# Shaping a nanobody against an ArsR family regulator

Target, an ArsR family transcriptional regulator from Ralstonia syzygii: MPENLRAARLCHDHLAGQLGTDVSARLLERGWIVRHDDAHTAYDVTAAGERAFAVIGIDVTALRGARRRFAYGCMDWSERRPHLAGALGAALAERCLALGWLARQKHSRALTLTDAGVAGLRAWLVSE

Starting binder, a nanobody (VHH): EVQLVESGGGLVQAGGSLRLSCVASGITLRNIMMAWYRQPPGNERDWVATIFRGVIEYADSVKGRFTVSRDNAKNTLYLQMNSLEPEDTATYYCWDPRREIWGQGTLVTVSS

Backbone model:
């Protein structure tokens, strides 16, 4: 797999690669998402997570009402760790693109993590 | 209605300093993410800094020269710009990423 695709890419409509799996792991570490008891890789969003997602303009309540599966871990082929999928994963990818934190590469699934994105994700995921 | 109004721009000699203000109305800045961007003449907007709670991040080109602060009592975001260079000439904007709201911008011109 080319290094730019491994670093960051879209898997359909959600974040994959080193970035996607790192962000997913950090969301779990912060306790913003948690694994569902049924063990089918489904995630729930905690009250702290709902507030955190709202900071970047993601309305978790609206996403729970969507027809597609809400949130789950998808095994990342290149990293052998889950990345965030479902309605929540798609919303996160869309917001990162809209914020200019990520940029699409022409004719590729690869994503560029911008300087604004490094800063934005650090500020968001690290803040108390 | 949410509005962001930048001010404090002007003409300054290289090596000088300016402090920009971004006054918010219709929202409280206390606990939201905010950013500063700048648009050099004829170029796209460049990211300058992001602030969220106790975390502030800067573009490499301005680190050590620019400082962001927030005054919650005045609902105002500041950008202190020191050691200004001609390459800092741009229109400066504050930005609310959650609402995708920009201010009108304030022009900074740095003369050599």

## The site

The target site comprises helical residues A54, V55, I56, R95, A98, L99, D115, A116, A119, G120, R122, A123 and W124, with loop residues G57, W101, S127 and E128. Much of it is nonpolar, with scattered charges.

All structures and binding outcomes here are computed, and none has been measured. Numbering runs sequentially along each chain, without an antibody scheme, and both chains have a V55. Mutations always belong to the binder. Each variant is made from the incumbent, the best design so far, which is initially the starting nanobody.

## CDR2 and the neighbouring loops

Problem: What's the binding verdict on R30G+I32S+E57D?

Solution: Unfavorable, with much weaker predicted binding. Binder R30 and I32 make no steady contact, while E57 rests against target A119 and R122 and forms a salt bridge with the latter. Aspartate keeps the charge but may be too short to reach. The variant cannot be placed reliably, so that remains a guess. The incumbent stays.

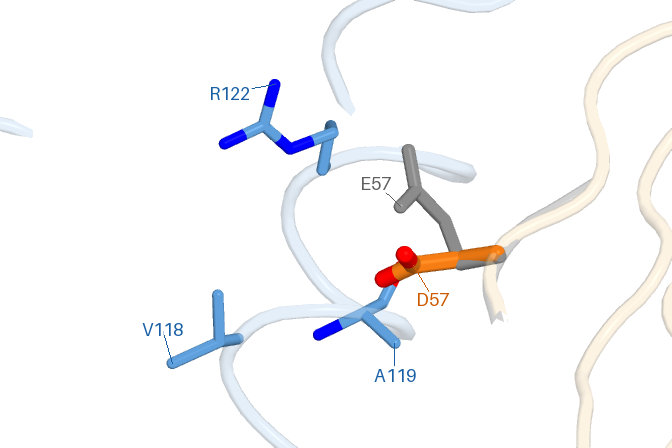
E57D laid onto the incumbent's pose near target V118, A119 and R122, with the old side chain gray, the new one orange and target residues blue. These views use one predicted model apiece and draw its polar contacts as dashes; the text follows the consensus of the predictions, so the two can differ.

Problem: What's the effect of F52L+R98L on binding?

Solution: Strongly negative in the prediction. Binder F52 lies against target V55, A123, W124 and S127. Binder R98 touches target A54 and V55 and hydrogen-bonds to the A54 backbone. Leucine offers neither a ring nor a side-chain hydrogen bond, but with no dependable pose, neither loss can be singled out. Both mutations are dropped.

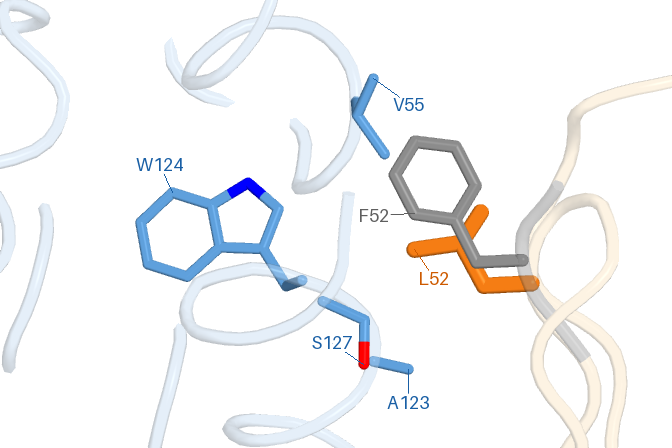
F52L beside target V55, A123, W124 and S127.

Problem: Rate T50K+P97K: helps, hurts, or neutral?

Solution: It hurts predicted binding badly. Binder T50 only grazes target A123, and the backbone of binder P97 hydrogen-bonds to target R95. The new contacts are uncertain, though two long, positive side chains may fit poorly on a largely nonpolar site that already has two arginines. The incumbent stays.

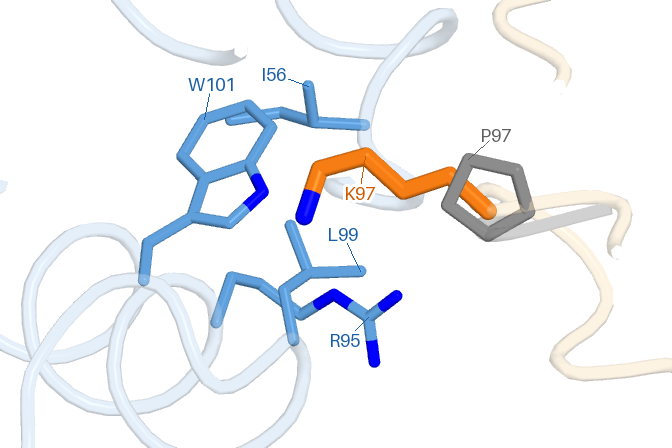
P97K laid onto the incumbent's pose, with target I56, R95, L99 and W101.

Problem: With F52L+E100Y, does the binder hold onto the target any differently?

Solution: Yes, it is predicted to lose much of its hold. The binder gives up both the F52 ring and the salt bridge from its E100 to target R95, which neutral tyrosine cannot replace. No convincing pose emerges to show which matters more, and neither mutation is kept.

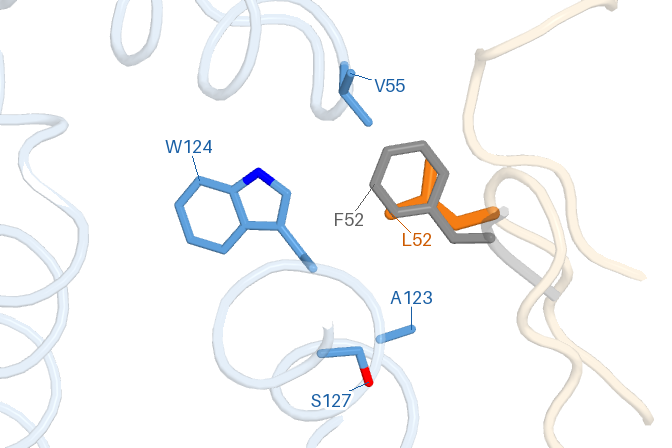
F52L among target V55, A123, W124 and S127.

Problem: What's the verdict on T50E+V55W?

Solution: Unfavorable, with far weaker modelled binding. Binder T50 brushes target A123, and binder V55 sits against target A123 and S127. Glutamate might bury an unpaired charge, and tryptophan might crowd the helix, but the variant's placement is too uncertain to check. The incumbent stays.

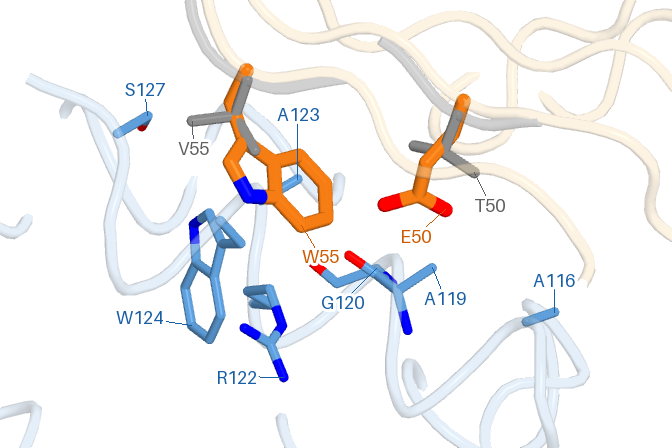
V55W and T50E laid onto the incumbent's pose, near target A119, G120, A123 and S127.

## CDR3 and the surface around target A54 and R95

Problem: What effect does M33I+V55T+R98K have on binding?

Solution: A large negative one is predicted. In the incumbent, M33 nestles against target V55, W101 and W124, while binder V55 meets target A123 and binder R98 meets target A54. Branched isoleucine may fit beside the tryptophans less well than flexible methionine, though three mutations and no reliable pose leave the cause open. The variant is discarded.

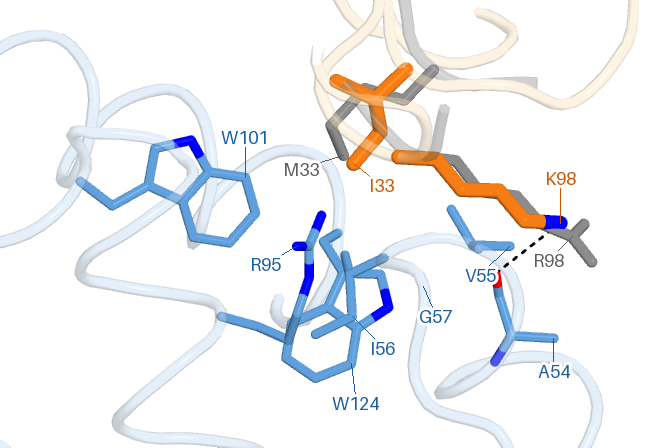
R98K and M33I with target A54, V55, W101 and W124.

Problem: Does P97I+E100W help, hurt, or make no difference?

Solution: It hurts computed binding severely. Both original residues engage target R95, P97 through its backbone and E100 through its charge. Isoleucine could keep a backbone bond, but tryptophan cannot form a salt bridge, which makes the lost charge a suspect. No trustworthy pose confirms this, and the incumbent stays.

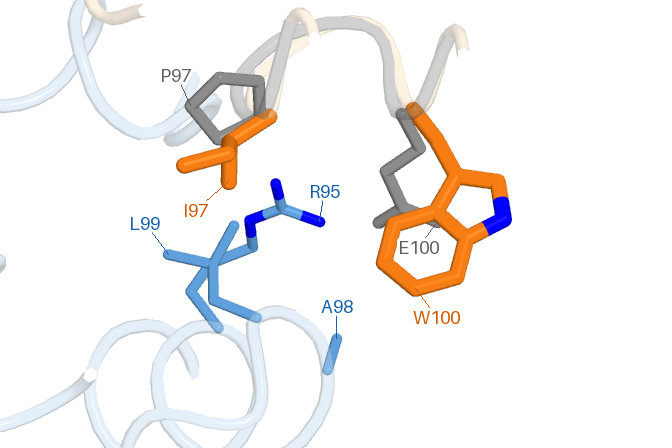
E100W and P97I laid onto the incumbent's pose, with target R95, A98 and L99.

Problem: If we swap in T50V+P97N+R98I, does the binder's hold change?

Solution: Yes, its predicted hold is far weaker. On the binder, isoleucine removes the side-chain hydrogen bond from R98 to target A54, and replacing P97 may loosen the loop that meets target R95. Binder T50 has little contact to lose. The new arrangement is unresolved, and nothing is carried forward.

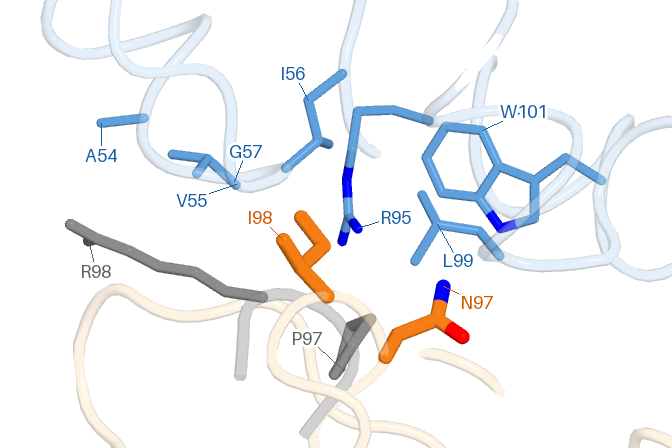
R98I and P97N laid onto the incumbent's pose, near target A54, I56, R95 and L99.

Problem: What's the binding verdict on V55I+E57V+R98Y?

Solution: Unfavorable, as much weaker binding is expected. Isoleucine modestly enlarges binder V55 beside target A123 and S127. The other mutations remove the glutamate that pairs with target R122 and the arginine that bonds to target A54. Those polar links may matter, although the variant has no settled pose to inspect. The incumbent stays.

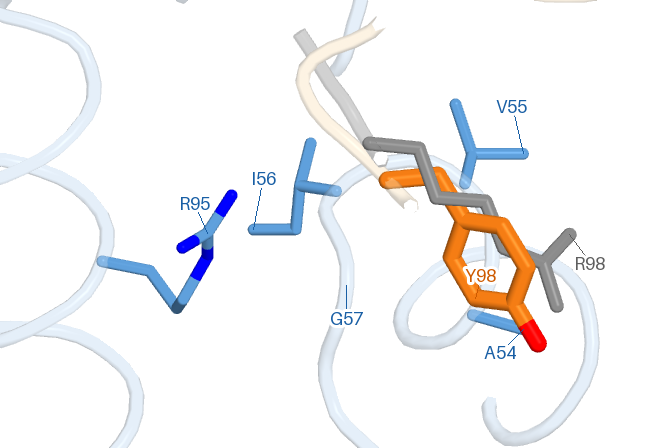
R98Y beside target A54, V55, I56, G57 and R95.

Problem: What's the effect of G54R+R98K on binding?

Solution: Positive, as predicted binding improves. Binder G54 has no steady contact, whereas R54 just reaches target E128. Binder K98 still touches target A54 but lacks arginine's hydrogen bond there and its contact with target V55. Binder M33 also leaves target V55, and binder F52 and V55 leave target S127. These contacts do not explain the gain, though attraction to the negative target E128 may contribute. This variant becomes the incumbent.

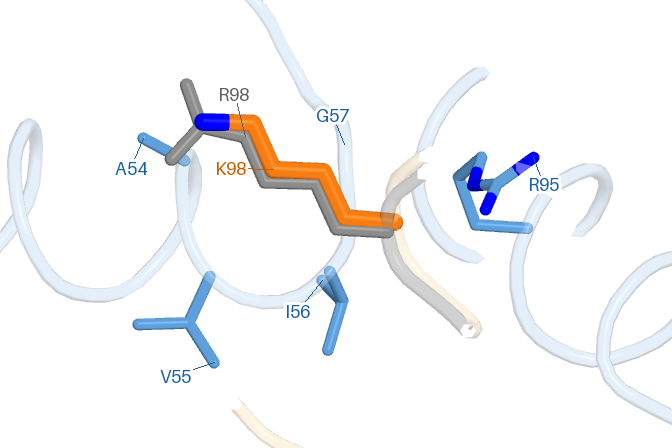
R98K beside target A54, V55, I56, G57 and R95.

Problem: Rate N31R+I32S+P97V: helps, hurts, or neutral?

Solution: It helps predicted binding. Binder V97 keeps proline's backbone hydrogen bond to target R95 and adds contacts with target I56 and L99, nonpolar partners that suit valine. Binder R31 only skims target V55, and binder position 32 still has no steady contact. Elsewhere, binder M33 gains target V55 and A123, while binder F52 trades target W124 for S127. The extra packing is a plausible cause, but no mutation is isolated. All three join the incumbent.

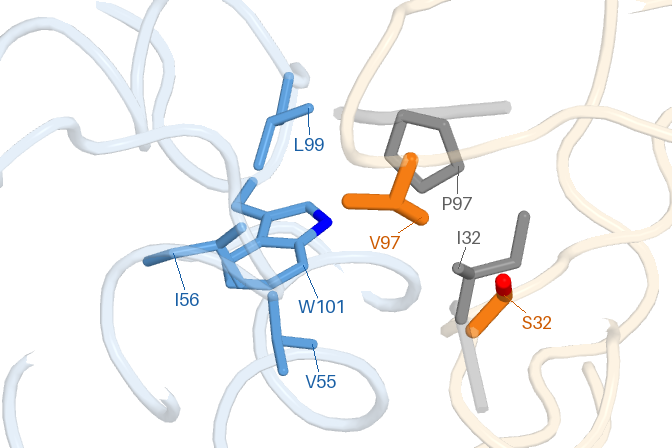
P97V and I32S with target V55, I56, L99 and W101.

Problem: Does R53H+K98D change how the binder holds on?

Solution: Yes, it loses much of its modelled hold. Binder R53 lies along target S127 and E128, hydrogen-bonding to the E128 backbone. Binder K98 touches target A54, and its backbone bonds to target R95. The shorter replacements may miss these partners, and aspartate reverses a charge, but the variant cannot be positioned with confidence. The incumbent stays.

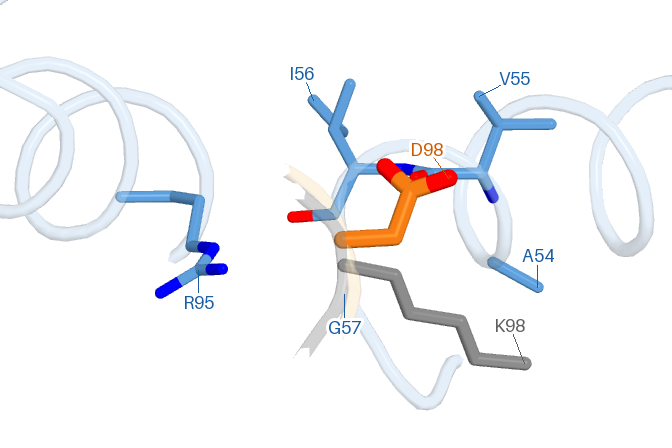
K98D laid onto the incumbent's pose, with target A54, V55, I56, G57 and R95.

## CDR2 and the target's C-terminal stretch

Problem: What's the verdict on V55L+E57F?

Solution: Unfavorable, with far weaker computed binding. In the incumbent, binder V55 meets target A123 and S127, while binder E57 touches target A119 and pairs with R122. The variant sits differently, with its F57 against target V55, I56 and L99 and its L55 scarcely reaching target L99 and W101. This suggests that the salt bridge helps orient the binder. Neither mutation is kept.

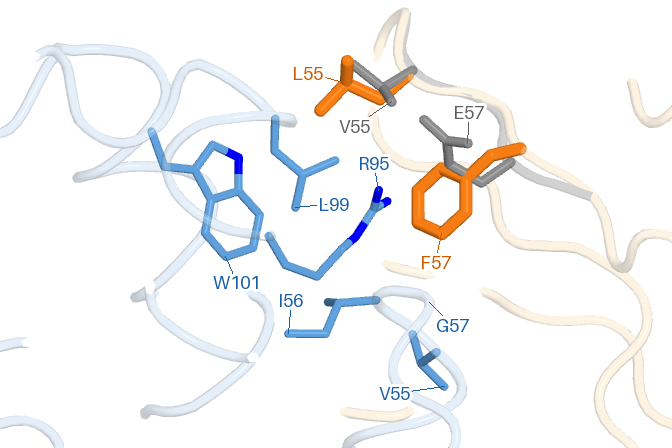
E57F and V55L, with the old binder laid onto the new pose, near target V55, I56, L99 and W101.

Problem: How does F52M+R53W+K98R affect binding?

Solution: Very negatively, by prediction. Binder M52 keeps target V55 and A123 and exchanges S127 for W124, and binder R98 still touches target A54 without the backbone bond to R95. Binder M33 shifts from target V55 to G120. Binder W53 loses arginine's contacts with target S127 and E128, plausibly one source of the decline. The incumbent stays.

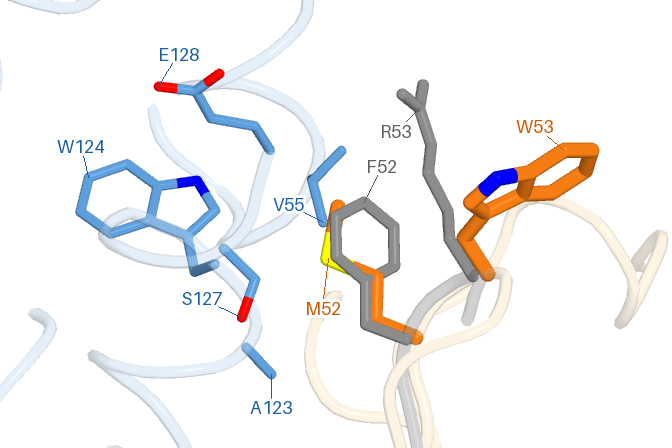
F52M and R53W with target V55, A123, W124, S127 and E128.

Problem: Is F52V+K98F+E100W helpful, harmful, or neutral?

Solution: Very harmful to predicted binding. The binder loses its ring against target V55, A123 and S127, its lysine beside target A54, and its salt bridge to target R95. No reliable pose separates these effects, but every variant replacing binder E100 so far fares badly. This one is dropped too.

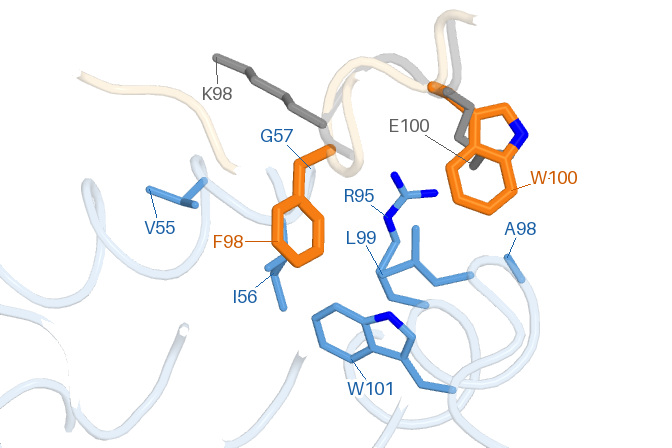
K98F and E100W laid onto the incumbent's pose, near target V55, G57, R95 and L99.

Problem: If we swap in F52L+V55T+K98R, does the binder hold on any differently?

Solution: Not really, as predicted binding is about the same. Binder L52 keeps target V55 and A123 but loses S127. Binder T55 preserves valine's contacts and adds a hydrogen bond to target S127, and binder R98 adds target G57. Meanwhile, binder M33 leaves target V55 and binder R53 releases target E128. Gains and losses may cancel. The incumbent stays, but F52L and V55T, both seen in poor variants earlier, are tolerated in this combination.

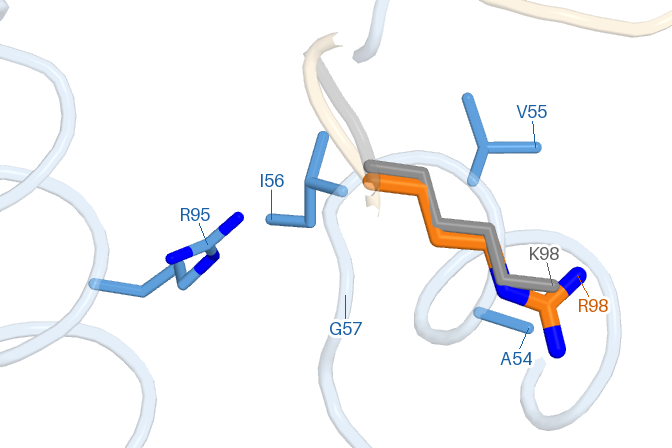
K98R beside target A54, V55, I56, G57 and R95.

Problem: What's the binding verdict on F52W+R53N?

Solution: Unfavorable, with weaker binding expected. Binder W52 covers target V55 and A123 but misses S127, and the short binder N53 keeps none of arginine's steady contacts. Binder M33 loses target A123, and binder K98 loses target A54 and R95, perhaps because the larger ring shifts the fit. The incumbent stays.

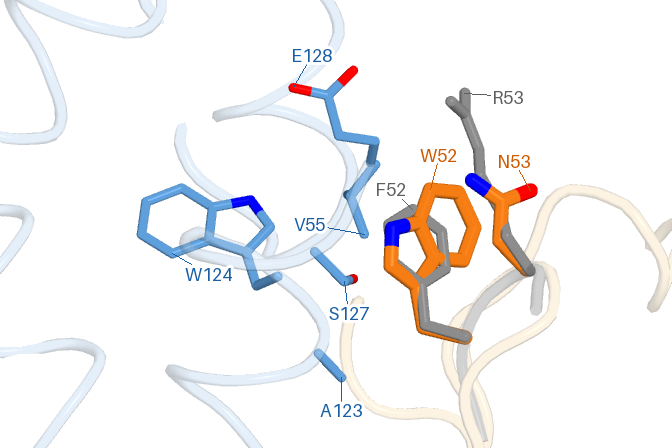
F52W and R53N with target V55, A123, W124, S127 and E128.

Problem: What's the effect of F52Y+R53Y on binding?

Solution: Negative, as predicted binding weakens. Binder Y52 retains phenylalanine's contacts with target V55, A123 and S127, but binder Y53 loses arginine's hold on target S127 and E128. With other contacts unchanged, the missing arginine is the likelier cause, although the new hydroxyl at position 52 could also carry a cost. Neither mutation is kept.

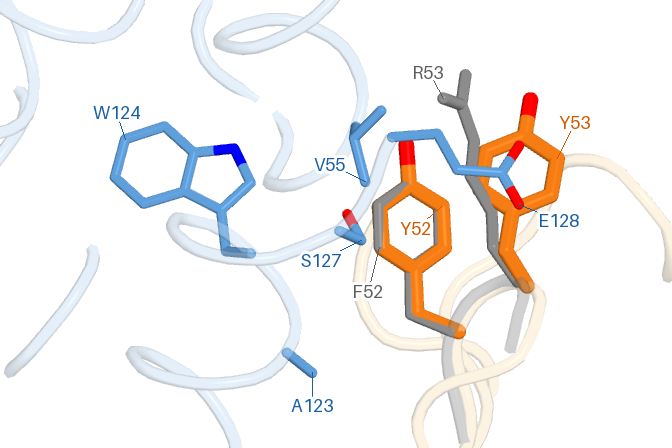
F52Y and R53Y with target V55, A123, W124, S127 and E128.

## The whole interface

The best design carries N31R+I32S+G54R+P97V+R98K. Its predicted binding is far better than the starting nanobody's, and its interface is modelled with confidence.

Final sequence: EVQLVESGGGLVQAGGSLRLSCVASGITLRRSMMAWYRQPPGNERDWVATIFRRVIEYADSVKGRFTVSRDNAKNTLYLQMNSLEPEDTATYYCWDVKREIWGQGTLVTVSS

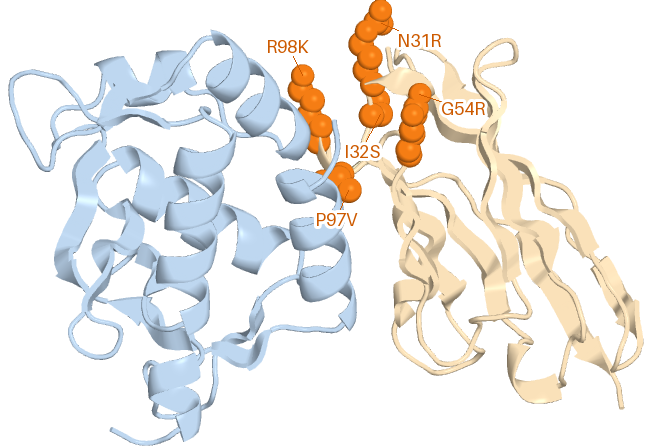
The whole final complex, with the target pale blue, the binder pale orange and side chains that differ from the start as orange spheres.

The predictions favor a nonpolar centre. Binder M33 lies against target V55, W101, A123 and W124, and binder F52 and V55 cover target A123 and S127. Framework W47 rests on target D115, A116 and A119, and binder W95 meets target L99. At binder position 97, the favored design has a compact, nonpolar valine reaching target I56 and L99.

Around that centre, they favor long, charged side chains. Binder E57 and E100 pair with target R122 and R95 respectively, and binder R53 reaches the backbone of target E128. Binder position 98 takes lysine or arginine beside target A54. Leucine at binder position 52 and threonine at 55 are tolerated together with R98.

Every variant combines mutations, so these preferences are inferences. Within that limit, the predictions advise against replacing binder R53, E57 or E100, giving up the positive charge at 98, putting a charge at 50, or enlarging the side chain at 55.